# Side-chain replacements in a minibinder against Sperm flagellar protein 1-like

A tyrosine surrounded by methionines is the most distinctive residue of this helical site on Sperm flagellar protein 1-like, from the obscura group. The binder was a 63-residue miniprotein with two helices, and each step compared a variant of it with the running best. All structures and binding effects here were computed rather than measured, so they may be mistaken.

Target sequence: MSRLTKLNDMEHLMLNHWLDTHDIKLDHHTRNQFRDALAIARVFEKIHPEVVDLHSYIPRTSVAMMIENWKIFNIRVLTKLNICISQTDMERLAVGAEGAIESLLYDLMVADYSLMMRFDSDKSFNHFDNVD

Starting binder sequence: MTLEEDFQEFLKELDEIVKKYKKKWREAKKRGLSEEEAKRLDAELKKEVYEAWGRFGEKLNAH

This is the structural model for those sequences.
Amino acid sequence: MSRLTKLNDMEHLMLNHWLDTHDIKLDHHTRNQFRDALAIARVFEKIHPEVVDLHSYIPRTSVAMMIENWKIFNIRVLTKLNICISQTDMERLAVGAEGAIESLLYDLMVADYSLMMRFDSDKSFNHFDNVD
Amino acid sequence: MTLEEDFQEFLKELDEIVKKYKKKWREAKKRGLSEEEAKRLDAELKKEVYEAWGRFGEKLNAH
């Protein structure tokens, strides 16, 4: 079972670049929003709309209900990406435990490259849309 | 401007890696892509991406 682990300095560097590429802010405000899996699902849907169906989620405010959204995200999105998070991981994400969201975002970043390989998308690491 | 040039080189390297594996994936699908081959291509892609990130990270940390 995969578990979220603290990132080393190089992994943080890679993650920060990927976040900037996709205009994802990771500050105190957004960290609190990212306790709810719907917020992550919205972000990832912008990158890969073919993987995420937002209809399955209702915004949540309690930790218990945030965990329910993480269960949905785990089953519907993460399994497609060969990522598995445990009940403990979902609890850590829902309470905003230190390092939990960074570790998940890192796993999503790595999966992003696999999705680019599988889907015939003209997206590149270049931020300029130079193709119509 | 070594850092800006290093960053642009890193972006090109990533783009080339992704293009290479898109081509390999398409070719494998033509032959009837097995689950085992799909896993292998995914692992190889991740390894090359990891190595490219590592090289750029080392250049950034050299400051």
């Amino acid at each position: 079972m995969s578990r979220l682990t603290k990132l080393n300095d190089m992994e943080h560097l890679m993650l920060n670049h990927w976040l900037d590429t996709h205009d994802i802010k990771l500050d105190h405000h957004t960290r609190n929003q990212f306790r709810d899996a719907l917020a992550i699902a919205r972000v990832f849907e912008k990158i890969h709309p073919e993987v995420v169906d937002l209809h399955s989620y209702i915004p949540r405010t309690s930790v218990a209900m945030m965990i329910e959204n993480w269960k949905i995200f785990n089953i519907r999105v993460l399994t497609k990406l060969n990522i598995c998070i445990s009940q403990t991981d979902m609890e850590r994400l829902a309470v905003g435990a230190e390092g939990a969201i960074e570790s998940l975002l890192y796993d999503l970043m790595v999966a992003d490259y696999s999705l680019m390989m599988r889907f015939d998308s003209d997206k590149s690491f270049n931020h300029f849309d130079n193709v119509d | 401007m070594t850092l800006e040039e290093d960053f642009q080189e890193f972006l090109k390297e990533l783009d080339e890696i992704v293009k290479k594996y898109k081509k390999k994936w398409r070719e494998a699908k033509k032959r009837g892509l097995s689950e085992e081959e799909a896993k292998r291509l995914d692992a190889e892609l991740k390894k090359e991406v990891y190595e490219a990130w590592g090289r750029f990270g080392e250049k950034l940390n050299a400051h």

## Step 1: Positions 21 and 26

Changing tyrosine 21 to isoleucine and arginine 26 to tyrosine, both in the binder's first helix, was computed to be unfavorable. The pair moved an aromatic ring along the helix and removed a positive charge. Neither the start nor the variant could be placed reliably on the target, so contacts offered no explanation.

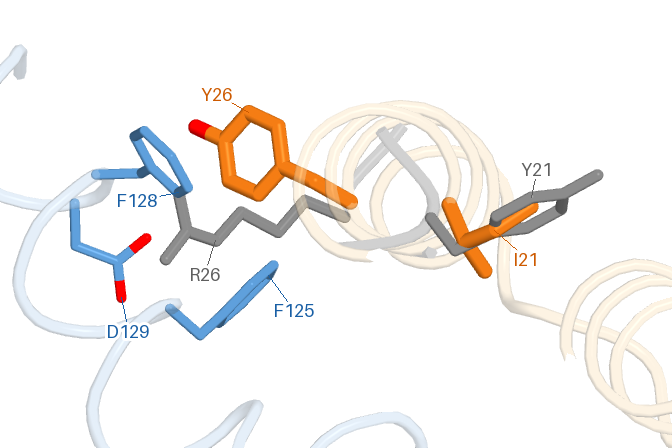
Tyrosine 21 to isoleucine and arginine 26 to tyrosine, with the old binder overlaid on the new pose, old side chains in gray, new ones in orange, and target Phe125, Phe128 and Asp129 in blue. Here and below, any dashes link polar atoms that lie close in one sampled model; the text follows the consensus of the predictions, so the two can differ.

## Step 2: Position 45

In the binder's second helix, leucine 45 to phenylalanine was computed to be unfavorable. The side chain stayed hydrophobic but became larger and stiffer. With the binding geometry uncertain before and after, there was no telling whether the bulk was responsible.

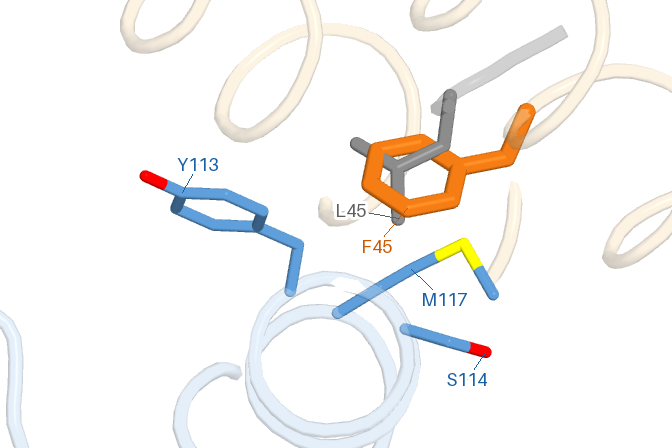
Leucine 45 to phenylalanine, with target Tyr113, Ser114 and Met117.

## Step 3: Position 42

The computed effect of aspartate 42 to serine, also in the second helix, was unfavorable. Serine can form hydrogen bonds but is shorter and uncharged. Neither version docked convincingly, and the start remained the running best.

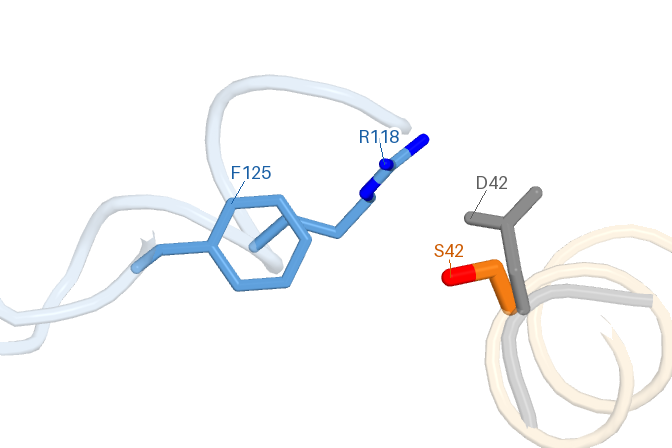
Aspartate 42 to serine, with target Arg118 and Phe125 and the old binder overlaid on the new pose.

## Step 4: Positions 14 and 25

Leucine 14 to lysine and tryptophan 25 to tyrosine were together computed to be unfavorable. Both replacements reduced the nonpolar surface of the binder's first helix, but without a dependable complex the loss could not be traced to any contact.

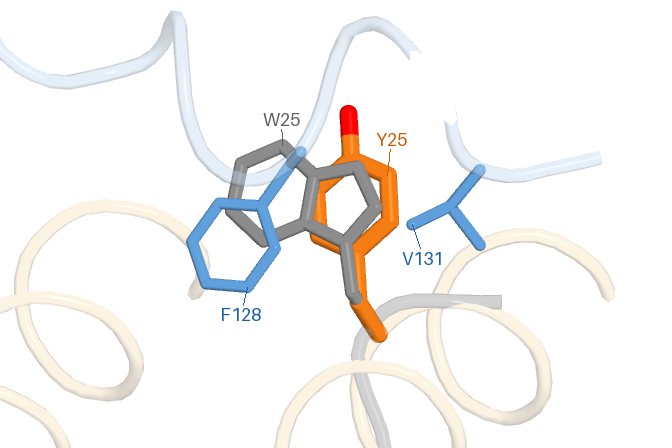
Tryptophan 25 to tyrosine, with target Phe128 and Val131 and the old binder superimposed on the new pose.

## Step 5: Positions 22 and 57

Pairing lysine 22 to arginine in the first helix with glycine 57 to aspartate in the second gave an unfavorable computed result. One replacement kept a positive charge and the other added a negative one. The binder's placement stayed unresolved, as did the cause.

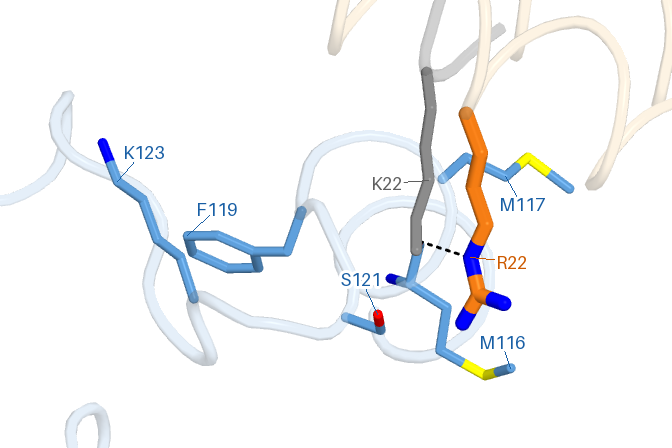
Lysine 22 to arginine, with target Met116, Met117, Phe119, Ser121 and Lys123.

## Step 6: Position 60

Leucine 60 to phenylalanine, near the end of the second helix, was computed to be strongly favorable. The leucine version had no reliable placement, whereas this variant took up a defined pose with Phe60 against target Met10 and Leu13.

An aromatic ring offers a broad face to flexible, nonpolar side chains like these, and its extra reach probably helped anchor this end of the binder. The variant became the running best.

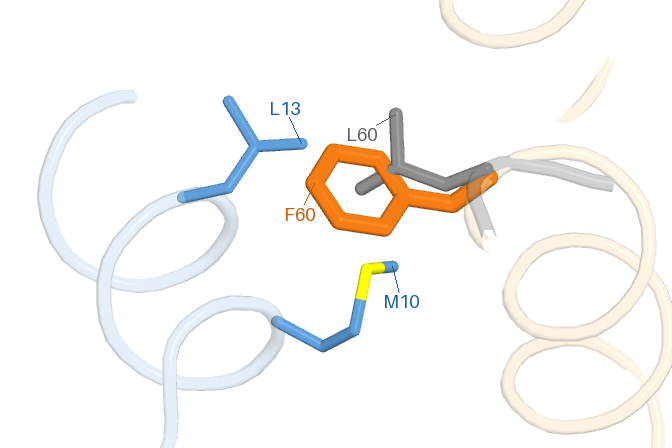
Leucine 60 to phenylalanine, with target Met10 and Leu13 and the old binder overlaid on the new pose.

## Step 7: Position 25

With Phe60 in place, tryptophan 25 to tyrosine was computed to be strongly unfavorable. From the first helix, Trp25 had rested against target Met117 and Arg118, and with tyrosine the pose became uncertain. The larger indole ring probably covered the methionine and the long arginine side chain in a way that a single ring could not.

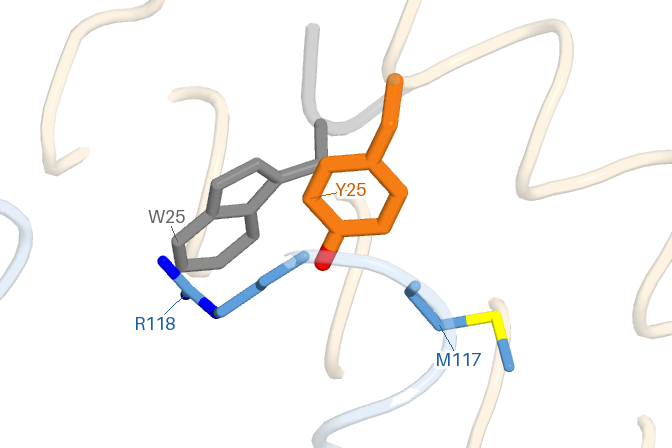
Tryptophan 25 to tyrosine, with target Met117 and Arg118.

## Step 8: Position 41

Shortening leucine 41 to alanine in the second helix had a large unfavorable computed effect. Leu41 had only grazed target Met117, yet the alanine variant no longer docked reliably. So light a contact hardly explained the loss, and the leucine may also have braced the binder's helices against each other.

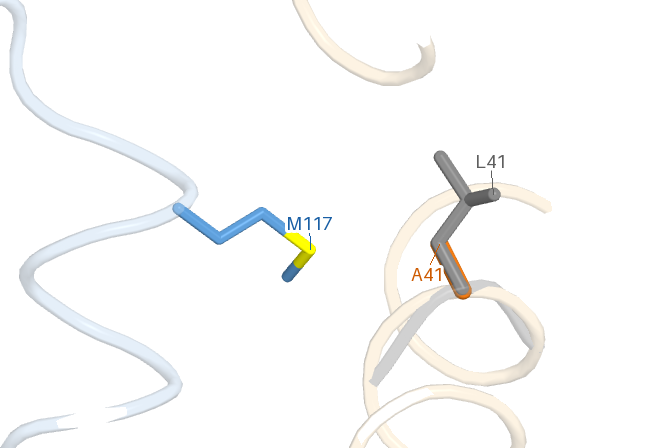
Leucine 41 to alanine, with target Met117 and the variant overlaid on the earlier pose.

## Step 9: Positions 15 and 25

Aspartate 15 to methionine and tryptophan 25 to threonine, both in the first helix, were computed to be highly unfavorable. Asp15 had made no lasting contact with the target, while Trp25 had covered target Met117 and Arg118. The variant had no trustworthy pose. Losing the indole was the likelier cause given step 7, although Met15 may have contributed.

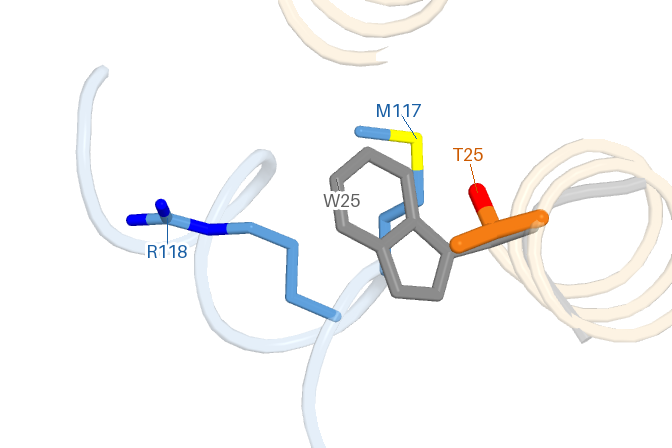
Tryptophan 25 to threonine, with target Met117 and Arg118 and the variant superimposed on the earlier pose.

## Step 10: Positions 15 and 60

The combination of aspartate 15 to asparagine and phenylalanine 60 to tryptophan was computed to be unfavorable. Binder position 15 had no steady partner in either form. Trp60 lay against target Asp9 and Met10, giving up the contact Phe60 had made with Leu13.

Elsewhere, binder Arg26 gained a salt bridge to target Asp120, which was not enough to compensate. The bigger ring may have fitted the nonpolar patch less well, but the two replacements were not tested separately.

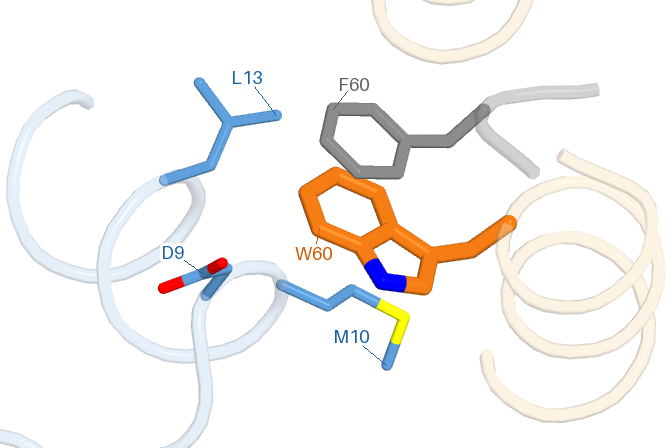
Phenylalanine 60 to tryptophan, with target Asp9, Met10 and Leu13.

## Step 11: Position 42

Aspartate 42 to alanine was computed to be unfavorable by a wide margin. Asp42 had formed a hydrogen bond with target Ser114, which alanine's methyl group cannot do, and the variant lost its defined placement. A directional bond amid nonpolar packing may have helped hold the helices in register with the target.

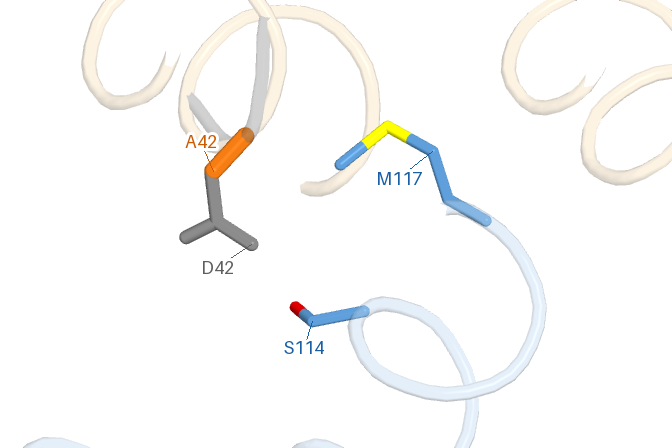
Aspartate 42 to alanine, with target Ser114 and Met117 and the variant overlaid on the earlier pose.

## Step 12: Position 46

Changing lysine 46 to arginine in the second helix was computed to be roughly neutral. Lysine had brushed target Ser114, and arginine also reached Leu81, Val110 and Ala111, all lightly. Binder Leu14 meanwhile settled against target Tyr113. One long, positive side chain apparently served about as well as another, and Lys46 was kept.

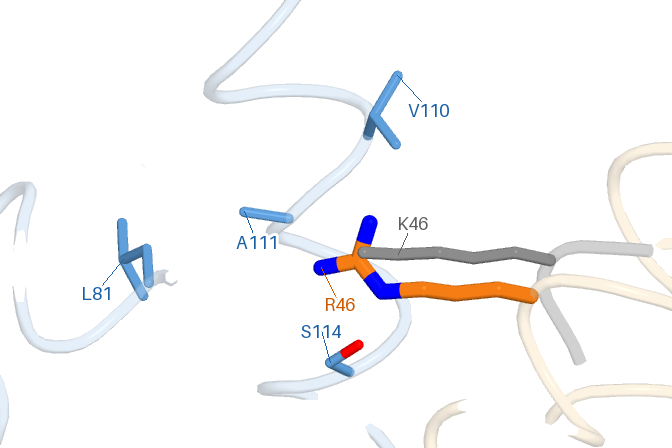
Lysine 46 to arginine, with target Leu81, Val110, Ala111 and Ser114.

## Step 13: Positions 10 and 53

Phenylalanine 10 to tryptophan in the first helix, together with tryptophan 53 to tyrosine in the second, was computed to be unfavorable. Either ring at binder position 10 met target Met14. Trp53 had touched target Met10, Glu11 and Met14, whereas Tyr53 kept only Met14. Extra bulk at position 10 or a polar hydroxyl at position 53 could have been responsible.

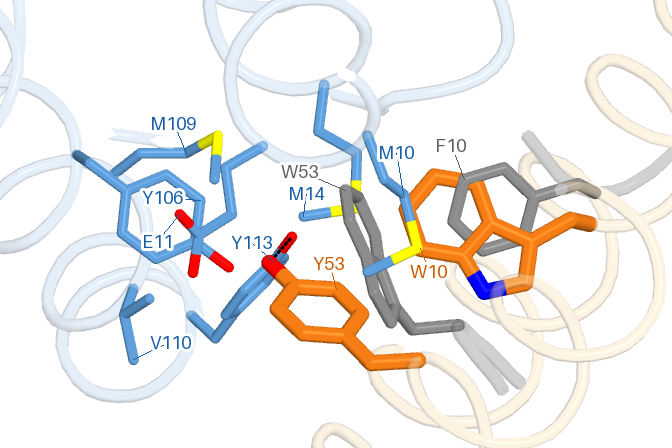
Phenylalanine 10 to tryptophan and tryptophan 53 to tyrosine, with target residues including Met10, Glu11 and Met14.

## Step 14: Positions 14 and 22

For leucine 14 to alanine with lysine 22 to leucine, the computed outcome was strongly unfavorable. In the first helix, Leu14 had made glancing contact with target Met14 and Tyr113, and Lys22 had lain against target Met116 and Met117. The variant could not be placed with confidence. Alanine may have left a gap in the binder's own core, but neither replacement was isolated.

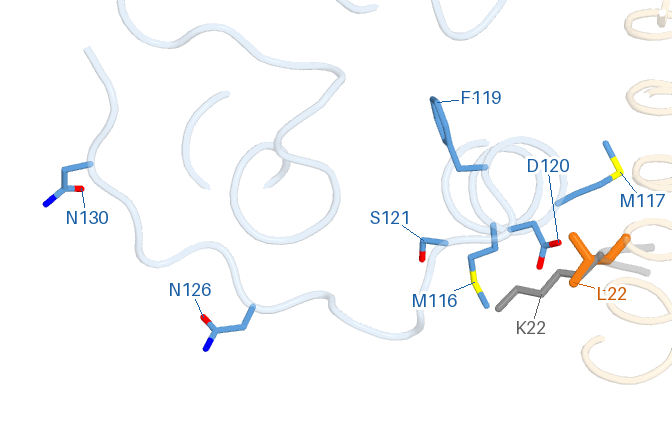
Lysine 22 to leucine, with target residues including Met116, Met117, Asp120 and Ser121.

## Step 15: Positions 22 and 53

Lysine 22 to valine and tryptophan 53 to methionine were together computed to be favorable. Binder position 22 shifted from target Met116 and Met117 to Asp120 and Ser121, and binder Trp25 picked up Ser121 too. Met53 kept tryptophan's contact with target Met14 but not those with Met10 and Glu11.

Tyr53 had shown the same narrowing in step 13, so the contacts at this position did not explain the gain. A flexible, nonpolar methionine may simply have fitted more easily than either ring. Both replacements entered the running best.

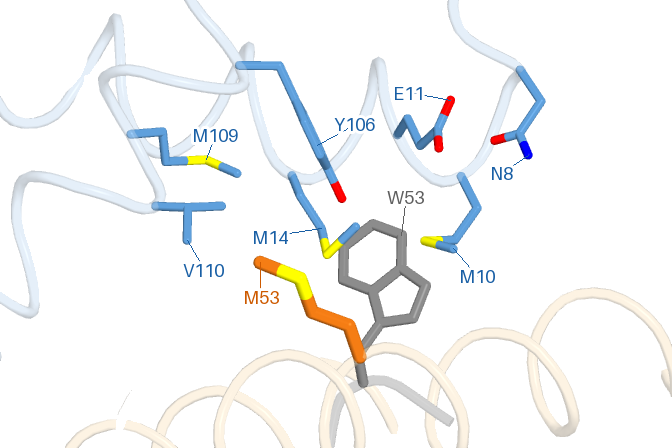
Tryptophan 53 to methionine, with target residues including Met10, Glu11, Met14 and Tyr106.

## Step 16: Position 22

Returning valine 22 to lysine left the computed outcome essentially unchanged. Lysine touched target Met116 and Asp120 in place of Asp120 and Ser121, and binder Trp25 lost its contact with Ser121.

This step separated the previous pair. Since the design did about as well with either residue at position 22, Met53 most likely accounted for that gain. The running best retained Val22.

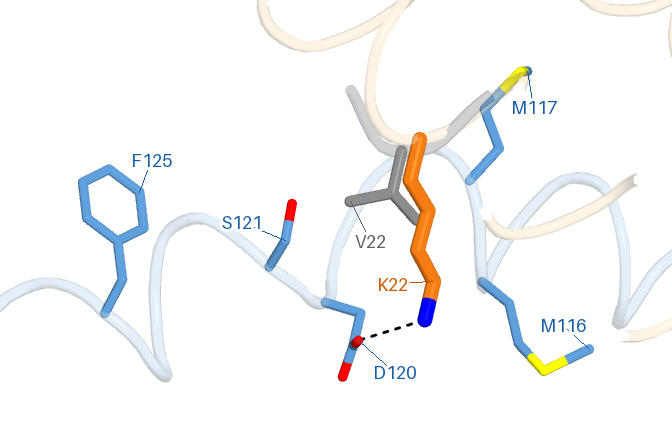
Valine 22 to lysine, with target Met116, Met117, Asp120, Ser121 and Phe125.

## Step 17: Position 56

One helical turn from Phe60, phenylalanine 56 to leucine was computed to be unfavorable. Phe56 had spanned target Met10 and Leu13, while leucine reached only Met10. Binder Phe60 also lost touch with target Asp9, as did binder Val22 with target Asp120. The ring therefore seemed to help seat the binder as a whole, and it stayed.

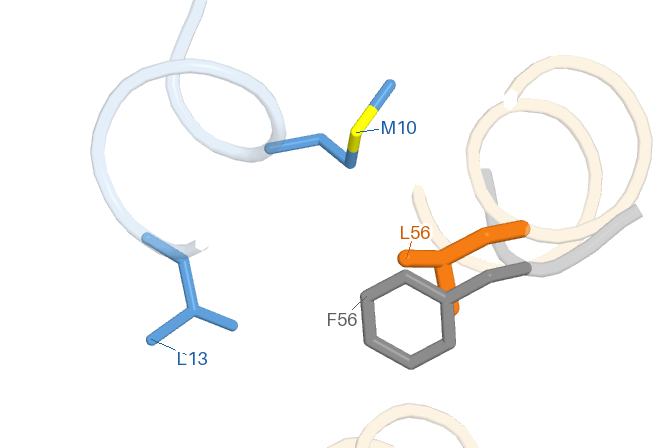
Phenylalanine 56 to leucine, with target Met10 and Leu13.

## Step 18: Position 46

The computed effect of lysine 46 to methionine was favorable. Lysine had skimmed target Leu81, Asn82 and Ser114, and methionine made similarly light contact with Val110, Tyr113 and Ser114.

Methionine keeps much of lysine's length without the charge, so it plausibly cost less to shield from water beside a valine and a tyrosine. That reading also fitted the neutral result for arginine, although such faint contacts left it tentative. Met46 was carried forward.

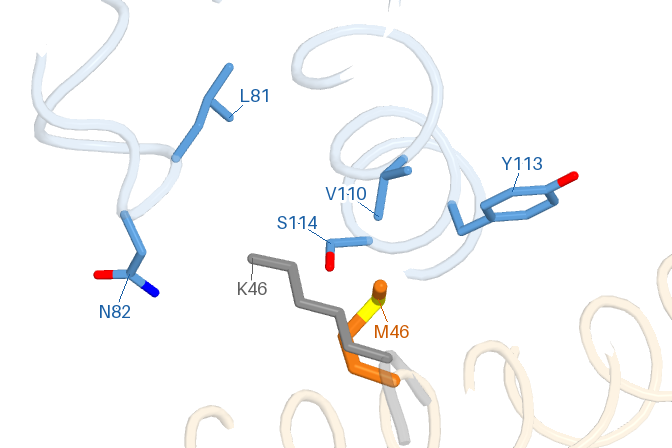
Lysine 46 to methionine, with target Leu81, Asn82, Val110, Tyr113 and Ser114.

## The resulting design

The best design overall came from step 18 and differed from the start at Val22, Met46, Met53 and Phe60. It was computed to be far more favorable than the start, and its interface was predicted with confidence.

Final binder sequence: MTLEEDFQEFLKELDEIVKKYVKKWREAKKRGLSEEEAKRLDAELMKEVYEAMGRFGEKFNAH

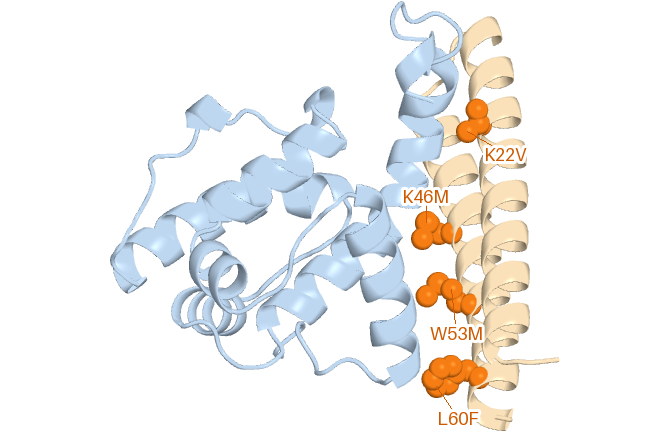
The whole final complex, with the target in pale blue, the binder in pale orange and the side chains that differ from the start as orange spheres.

## What this target wants from a binder

The predictions favored nonpolar coverage of two target helices. On the helix bearing Met10, Leu13, Met14 and His17, they preferred phenylalanine at binder positions 56 and 60, each spanning Met10 and Leu13, and a flexible methionine at position 53 against Met14. Binder Phe7, Phe10 and Leu11 completed that surface, though none was varied alone.

On the other helix, target Met117 was surrounded by binder Tyr21, Trp25, Leu41 and Leu45, while target Tyr113 met binder Val18, Leu45 and Val49. Here the predictions favored tryptophan at position 25, leucine at 41, an aspartate at 42 to bond with target Ser114, and uncharged methionine at 46. Position 22 accepted valine or lysine. Binder Tyr50 on target Val110 and a salt bridge from binder Lys29 to target Asp122 were also modelled, but went untested.

The replacements to avoid were mostly those that shrank an anchor, as at positions 25, 41, 42 and 56, even where the visible contact was light. Extra bulk was no sure remedy, since the variants carrying tryptophan at position 10 or 60, each alongside a second replacement, were also computed to be unfavorable.